The target is HypA, a nickel metallochaperone for hydrogenase maturation from Escherichia.

Target sequence: MHELSIAQSMIEQLENNSLIYGYNKVSFVLIEVGNLACIETESLMFCLDIVSKGTLAENATFAVQKKRANAWCFICEKNVEINDDHNTCPTCDTTKIHIDNSATILIKKIEVE

Starting minibinder: SNPFRSKSKAERAKLSERLETESTGLLARLRAVKKDGKDPALAYRLQETLNRLIGINYMVKQA

Backbone model:
Amino acid sequence: MHELSIAQSMIEQLENNSLIYGYNKVSFVLIEVGNLACIETESLMFCLDIVSKGTLAENATFAVQKKRANAWCFICEKNVEINDDHNTCPTCDTTKIHIDNSATILIKKIEVE
Amino acid sequence: SNPFRSKSKAERAKLSERLETESTGLLARLRAVKKDGKDPALAYRLQETLNRLIGINYMVKQA
Repeated sequence: MHELSIAQSMIEQLENNSLIYGYNKVSFVLIEVGNLACIETESLMFCLDIVSKGTLAENATFAVQKKRANAWCFICEKNVEINDDHNTCPTCDTTKIHIDNSATILIKKIEVE
Repeated sequence: SNPFRSKSKAERAKLSERLETESTGLLARLRAVKKDGKDPALAYRLQETLNRLIGINYMVKQA
């Protein structure tokens, strides 16, 4: 599962950062997921629940926030945000757009004890 | 599509609990083997087994 690999990497990041910033327990993690990323949020959260057991993130609350992709619309001649997988301009509904590759997944915020 | 839909809710819960217990133990072993760093072939096989167990448990939960 791609989501399992991501979850394992996130937990490693939380533990490595704990050494740098001096925290011992994570209670909340906000994950930002680009809306064009090929990630099943439900699967990712399922993996995080399992992978966090026995770590400083055990019993932490994980939440996902979707991030809109940016694109340039050649008809409107401006930057627009893309909300969905239709890949059309939200103003004029054209497919004549250039999408920035915004398929990112990252830890946006944590709360520690 | 989901082979676990024919099982009862109680049967799926019991299977999921067993799979989670096995996955948690396997994950602890995988972390130890990776930290030691002396047997990358074992780490690879443990990772592949973990991938399969987590995937099966997710299917059970989605049934």

Every structure and binding change below was predicted by computer rather than measured.

The first variant was E20Q, in the binder's first helix, where Glu20 formed a salt bridge with target Lys53 and sat near the like-charged Asp49. The model said E20Q weakened the interface. Gln20 only grazed the target, and although binder Leu19 and Ser23 gained contacts, binder Arg31 and Gln47 lost their hydrogen bonds. That wider rearrangement may have mattered more than the charge itself. The starting sequence remained the working design.

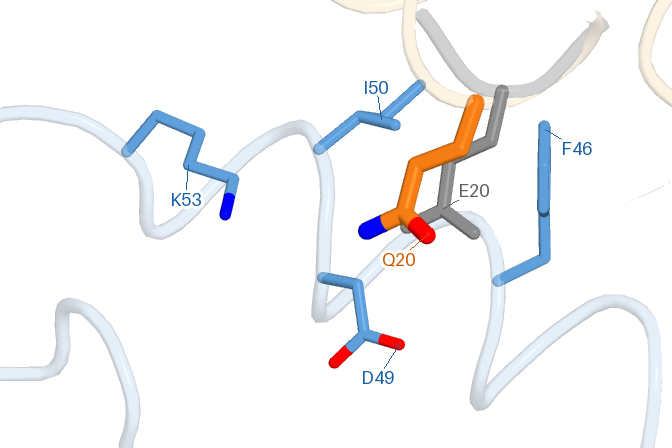
E20Q near target Phe46, Asp49, Ile50 and Lys53, with the old binder laid onto the new pose, the old side chain gray, the new one orange and target residues blue. Each close-up shows one of several predicted models, with close polar atoms joined by dashes; the description keeps to bonds found in a majority of the models.

R31Y replaced the first-helix arginine that hydrogen-bonded to the backbone of target Val51. Going by the prediction, it probably impaired binding severely. The model could not place this variant with confidence. A stiff aromatic ring may be unable to reach the backbone the way a long, flexible arginine does.

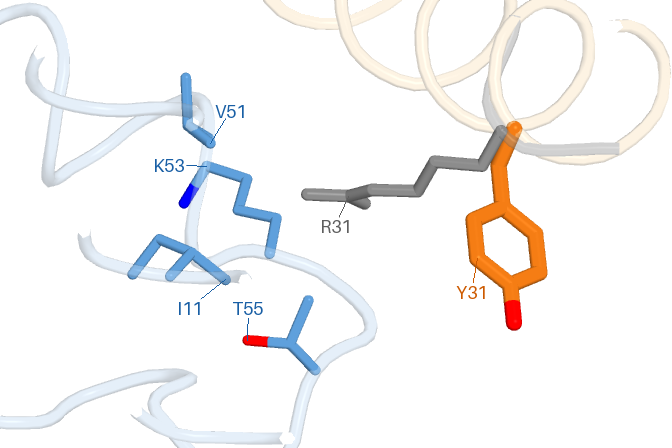
R31Y laid onto the earlier pose, with target Ile11, Val51, Lys53 and Thr55.

Q62R changed a glutamine at the end of the binder's second helix that hydrogen-bonded to target Glu42. The computed binding call was a large loss. No reliable pose emerged, so although arginine might seem a natural partner for glutamate, there were no contacts to explain the result.

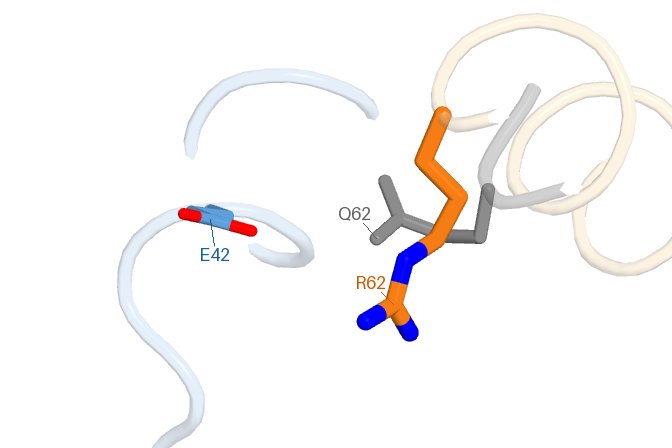
Q62R beside target Glu42.

Q47N shortened another second-helix glutamine, this one hydrogen-bonded to target Gln8. According to the structural model, it sharply decreased binding. The binder's placement became uncertain. Asparagine keeps the amide but is one carbon shorter, so it plausibly fell short of its partner.

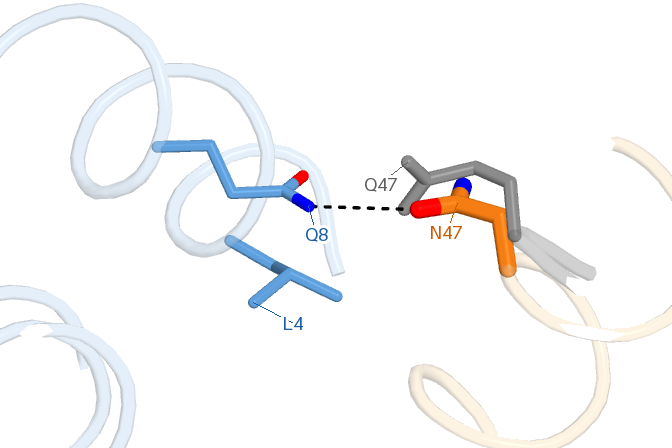
Q47N with target Leu4 and Gln8.

R31T put a small polar residue in place of the arginine that reached the backbone of target Val51. The model's output was greatly impaired binding, again without a dependable pose. Threonine can donate a hydrogen bond, but likely not across the distance that arginine spans.

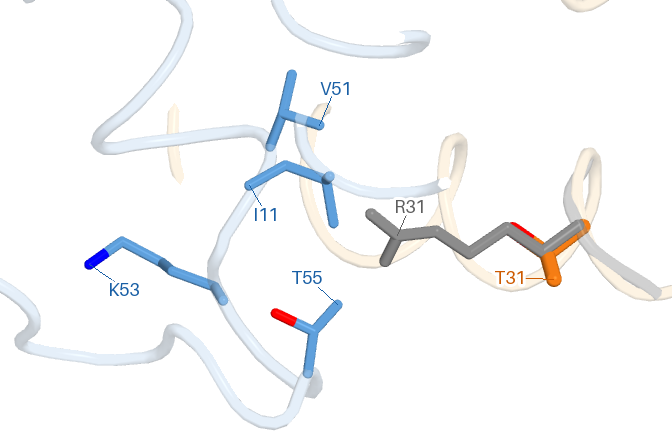
R31T superimposed on the earlier pose, with target Ile11, Val51, Lys53 and Thr55.

E20R reversed the charge of the glutamate lying by target Asp49 and Lys53. With it applied, predicted binding was reduced. Arg20 formed a salt bridge with target Asp49 and lay against Phe46, but binder Gln47 lost its bond to target Gln8, and binder Ile54 left target Ile50. Both losses also accompanied E20Q, suggesting that the new charge pair could not make up for a disturbed fit elsewhere.

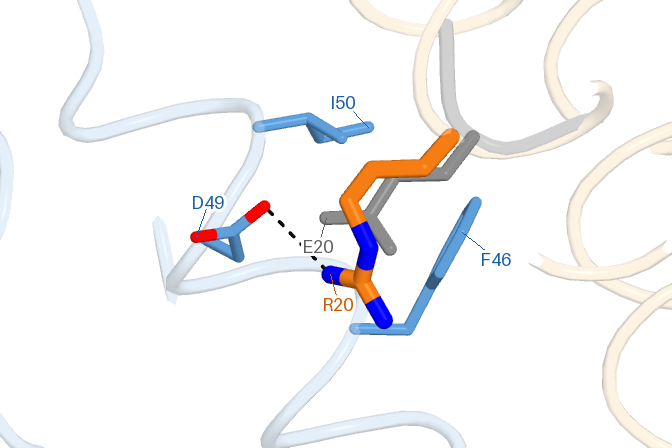
E20R with target Phe46, Asp49 and Ile50, the old binder laid onto the new pose.

L50I swapped a second-helix leucine, which rested on target Leu4, for its isomer. The model said this strengthened the interface. The new isoleucine only brushed Leu4, while binder Glu20 gained contact with target Ile50 and binder Tyr58 hydrogen-bonded to target Glu40. Moving the side chain's branch point may have let the helices settle more favorably. L50I entered the working design.

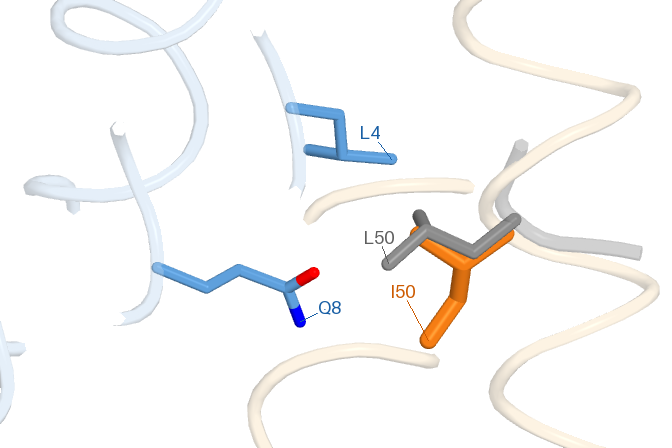
L50I with target Leu4 and Gln8.

R31E made binder position 31 acidic. In the new working design, its arginine hydrogen-bonded to the backbone of target Lys53. The mutation was predicted to impair binding badly, and it left no trustworthy pose. A charged glutamate cannot donate a hydrogen bond to a backbone carbonyl, which fits the idea that this site needs both reach and a donor.

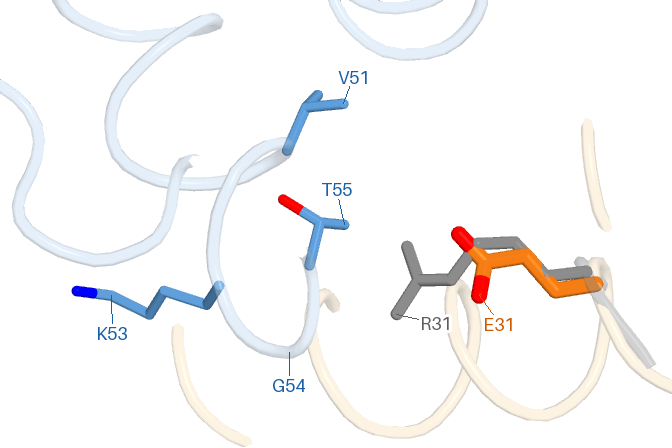
R31E laid onto the earlier pose, with target Val51, Lys53, Gly54 and Thr55.

Y58L removed a second-helix tyrosine that lay against target Met1, Ser43 and Phe46 and hydrogen-bonded to Glu40. The model's binding call was a loss. Leu58 kept the same packing partners but had no hydroxyl for Glu40, and binder Gln62 lost its bond to target Glu42. A broad ring with a polar tip seemingly suited this partly greasy, partly acidic patch better.

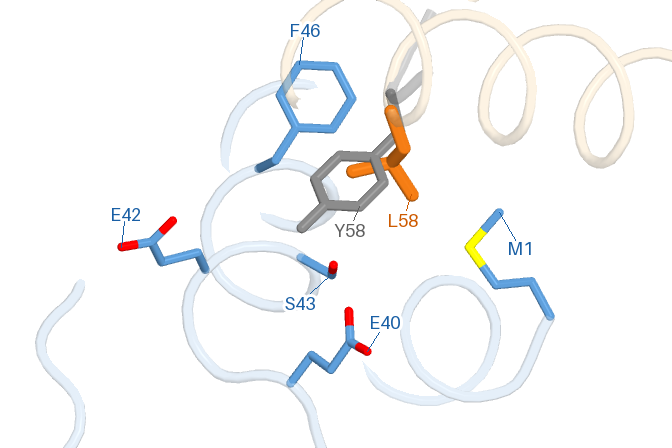
Y58L among target Met1, Glu40, Glu42, Ser43 and Phe46.

T24M lengthened a first-helix threonine that touched target Lys53. According to the structural model, it decreased binding. Met24 still touched Lys53, but binder Leu27 lost contact with target Ile50. The extra bulk found no new partner and may have nudged the neighboring turn of helix away.

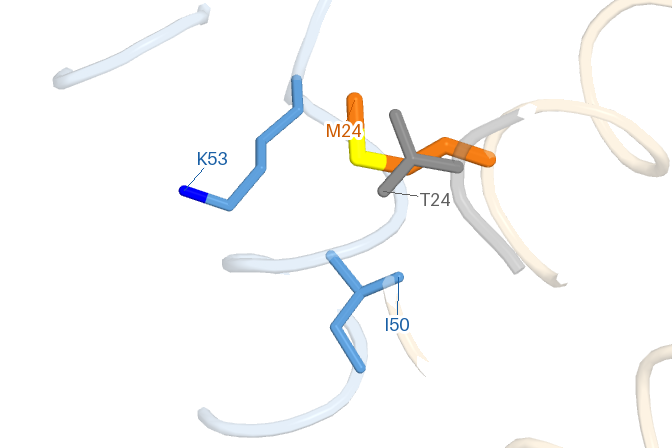
T24M with target Ile50 and Lys53.

I54V trimmed one carbon from a second-helix isoleucine nestled against target Leu4, Phe46 and Ile50. The model's output was improved binding. Val54 kept Leu4 and Ile50 but let go of Phe46. On the other helix, binder Thr24 met target Ile50 as Glu20 left it, and binder Leu27 reached target Gln8. A smaller hydrophobic residue perhaps let that helix sit closer. The working design became L50I+I54V.

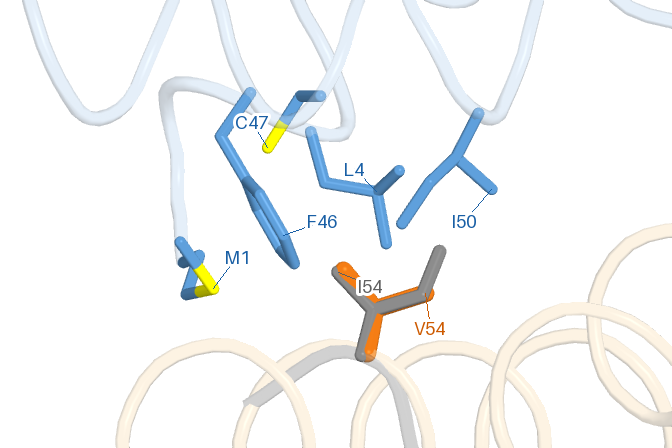
I54V among target Met1, Leu4, Phe46, Cys47 and Ile50.

K61Y replaced a lysine, late in the second helix, that leaned on target Phe46. With it applied, modelled binding was enhanced. Tyr61 lay against both Phe46 and Glu42 of the target and hydrogen-bonded to the latter, while binder Gln62 gave up its own bond to Glu42. Tyrosine likely served both neighbors at once, offering a ring to the phenylalanine and a donor to the acid. K61Y joined the working design.

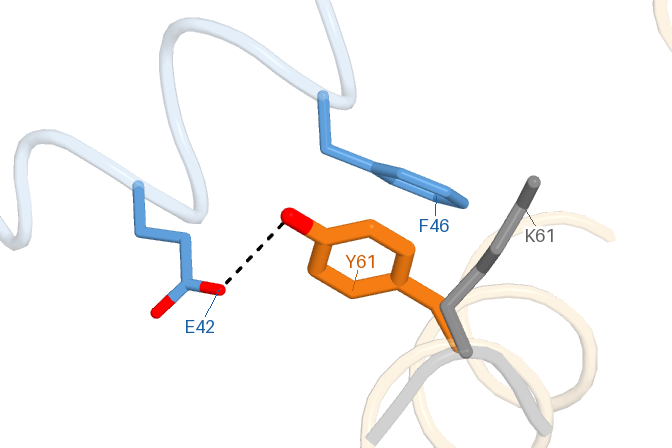
K61Y with target Glu42 and Phe46.

E20T returned to the binder glutamate paired with target Lys53 and close to Asp49. The model said the interface stayed about as strong. Thr20 touched Lys53 without a salt bridge, and the bridge between binder Lys34 and target Glu12 also disappeared. Neither pair seemed essential in this background, though relieving the repulsion from Asp49 may have offset a cost. The working design kept Glu20.

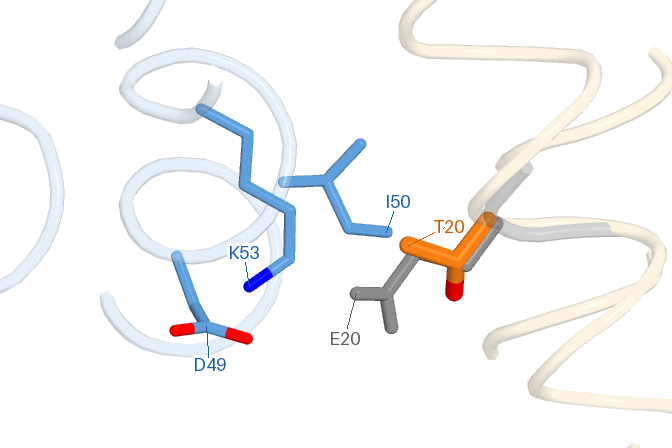
E20T with target Asp49, Ile50 and Lys53.

G55K added a long side chain where a second-helix glycine scarcely met target Met1. In the prediction, it made essentially no difference to binding. Lys55 rested against Met1, but contact with a potentially mobile chain end may be worth little. The mutation was not carried forward.

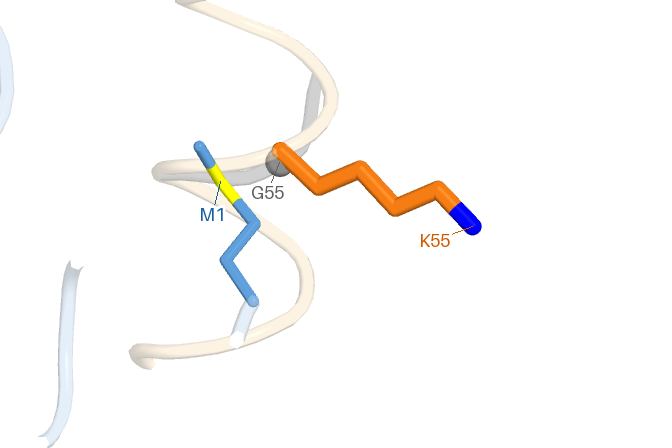
G55K beside target Met1.

K34L replaced the first-helix lysine that formed a salt bridge with target Glu12. The computed binding call was a heavy loss, and the model found no convincing arrangement for the complex. Since E20T had lost that bridge without evident harm, its absence alone is a poor explanation. A greasy leucine beside a charged carboxylate may have been the greater problem.

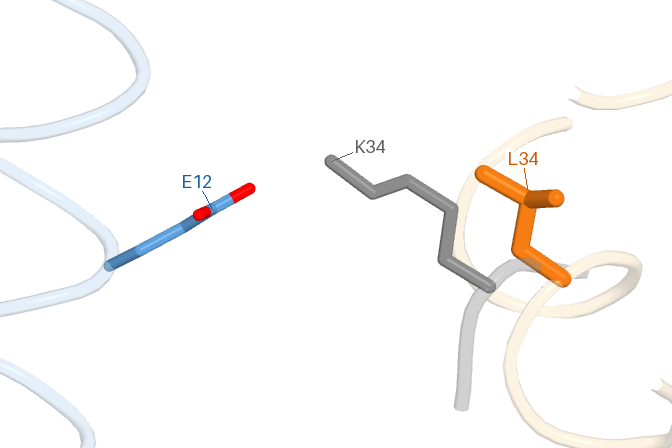
K34L laid onto the earlier pose, with target Glu12.

S23N enlarged a first-helix serine that only skimmed target Ile50. According to the structural model, it decreased binding drastically. The pose was too uncertain to read contacts from. One possibility is that a larger polar group could not fit beside this hydrophobic surface, in which case even a lightly touching residue can face a strict size limit.

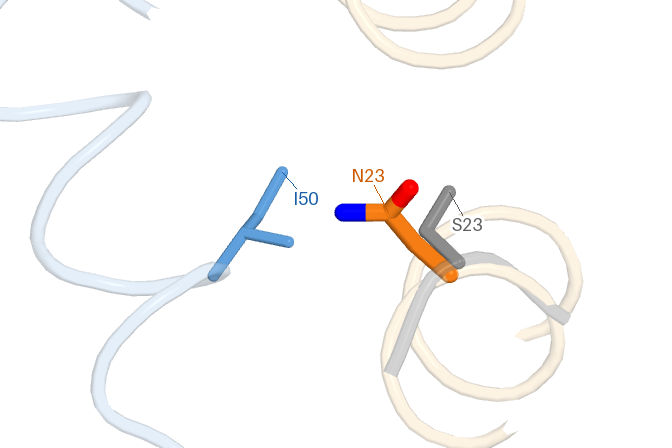
S23N superimposed on the earlier pose, with target Ile50.

N51E changed a second-helix asparagine in glancing contact with target Leu4. The model's output was roughly unaltered binding. Glu51 settled against Leu4 while binder Thr24 lost contact with target Ile50, and the two changes may have cancelled out. The working design kept Asn51.

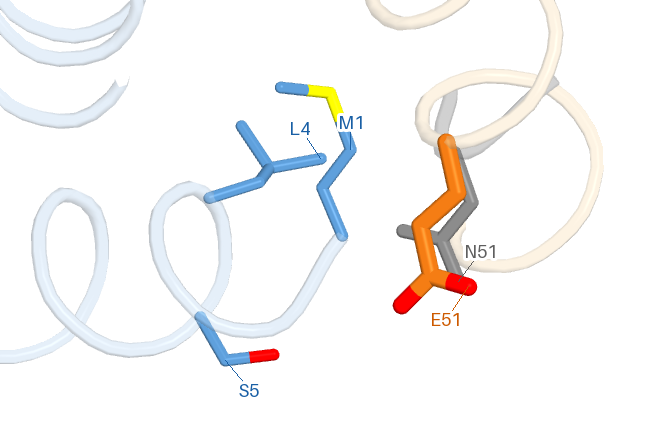
N51E with target Met1, Leu4 and Ser5.

The best design overall was L50I+I54V+K61Y. Its predicted binding was far better than that of the start, and its interface was modelled with confidence.

Final sequence: SNPFRSKSKAERAKLSERLETESTGLLARLRAVKKDGKDPALAYRLQETINRLVGINYMVYQA

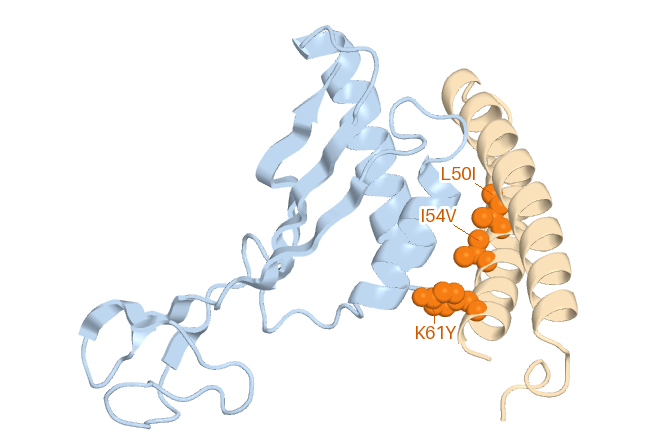
The final complex, with the target pale blue, the binder pale orange and the side chains of L50I+I54V+K61Y as orange spheres.

The predictions favor a binder that covers HypA's hydrophobic Leu4, Ile50 and Val51 with modestly sized side chains: Thr24 and Leu27 on the first helix and Val54 on the second, with isoleucine preferred to leucine at binder position 50. Around target Phe46 and the acidic residues nearby, they favor tyrosines at binder positions 58 and 61, alongside Asn57.

They also favor long polar side chains around that core, with binder Arg31 reaching the target backbone, Gln47 meeting target Gln8 and Lys34 facing target Glu12. The changes to avoid are replacing Arg31, shortening Gln47, putting leucine at 34 or 58, adding bulk at 23 or 24, and placing arginine at 62. Binder position 20 tolerated threonine in the final background but fared worse with glutamine or arginine in the starting one, while extra contacts from positions 51 and 55 brought no predicted gain.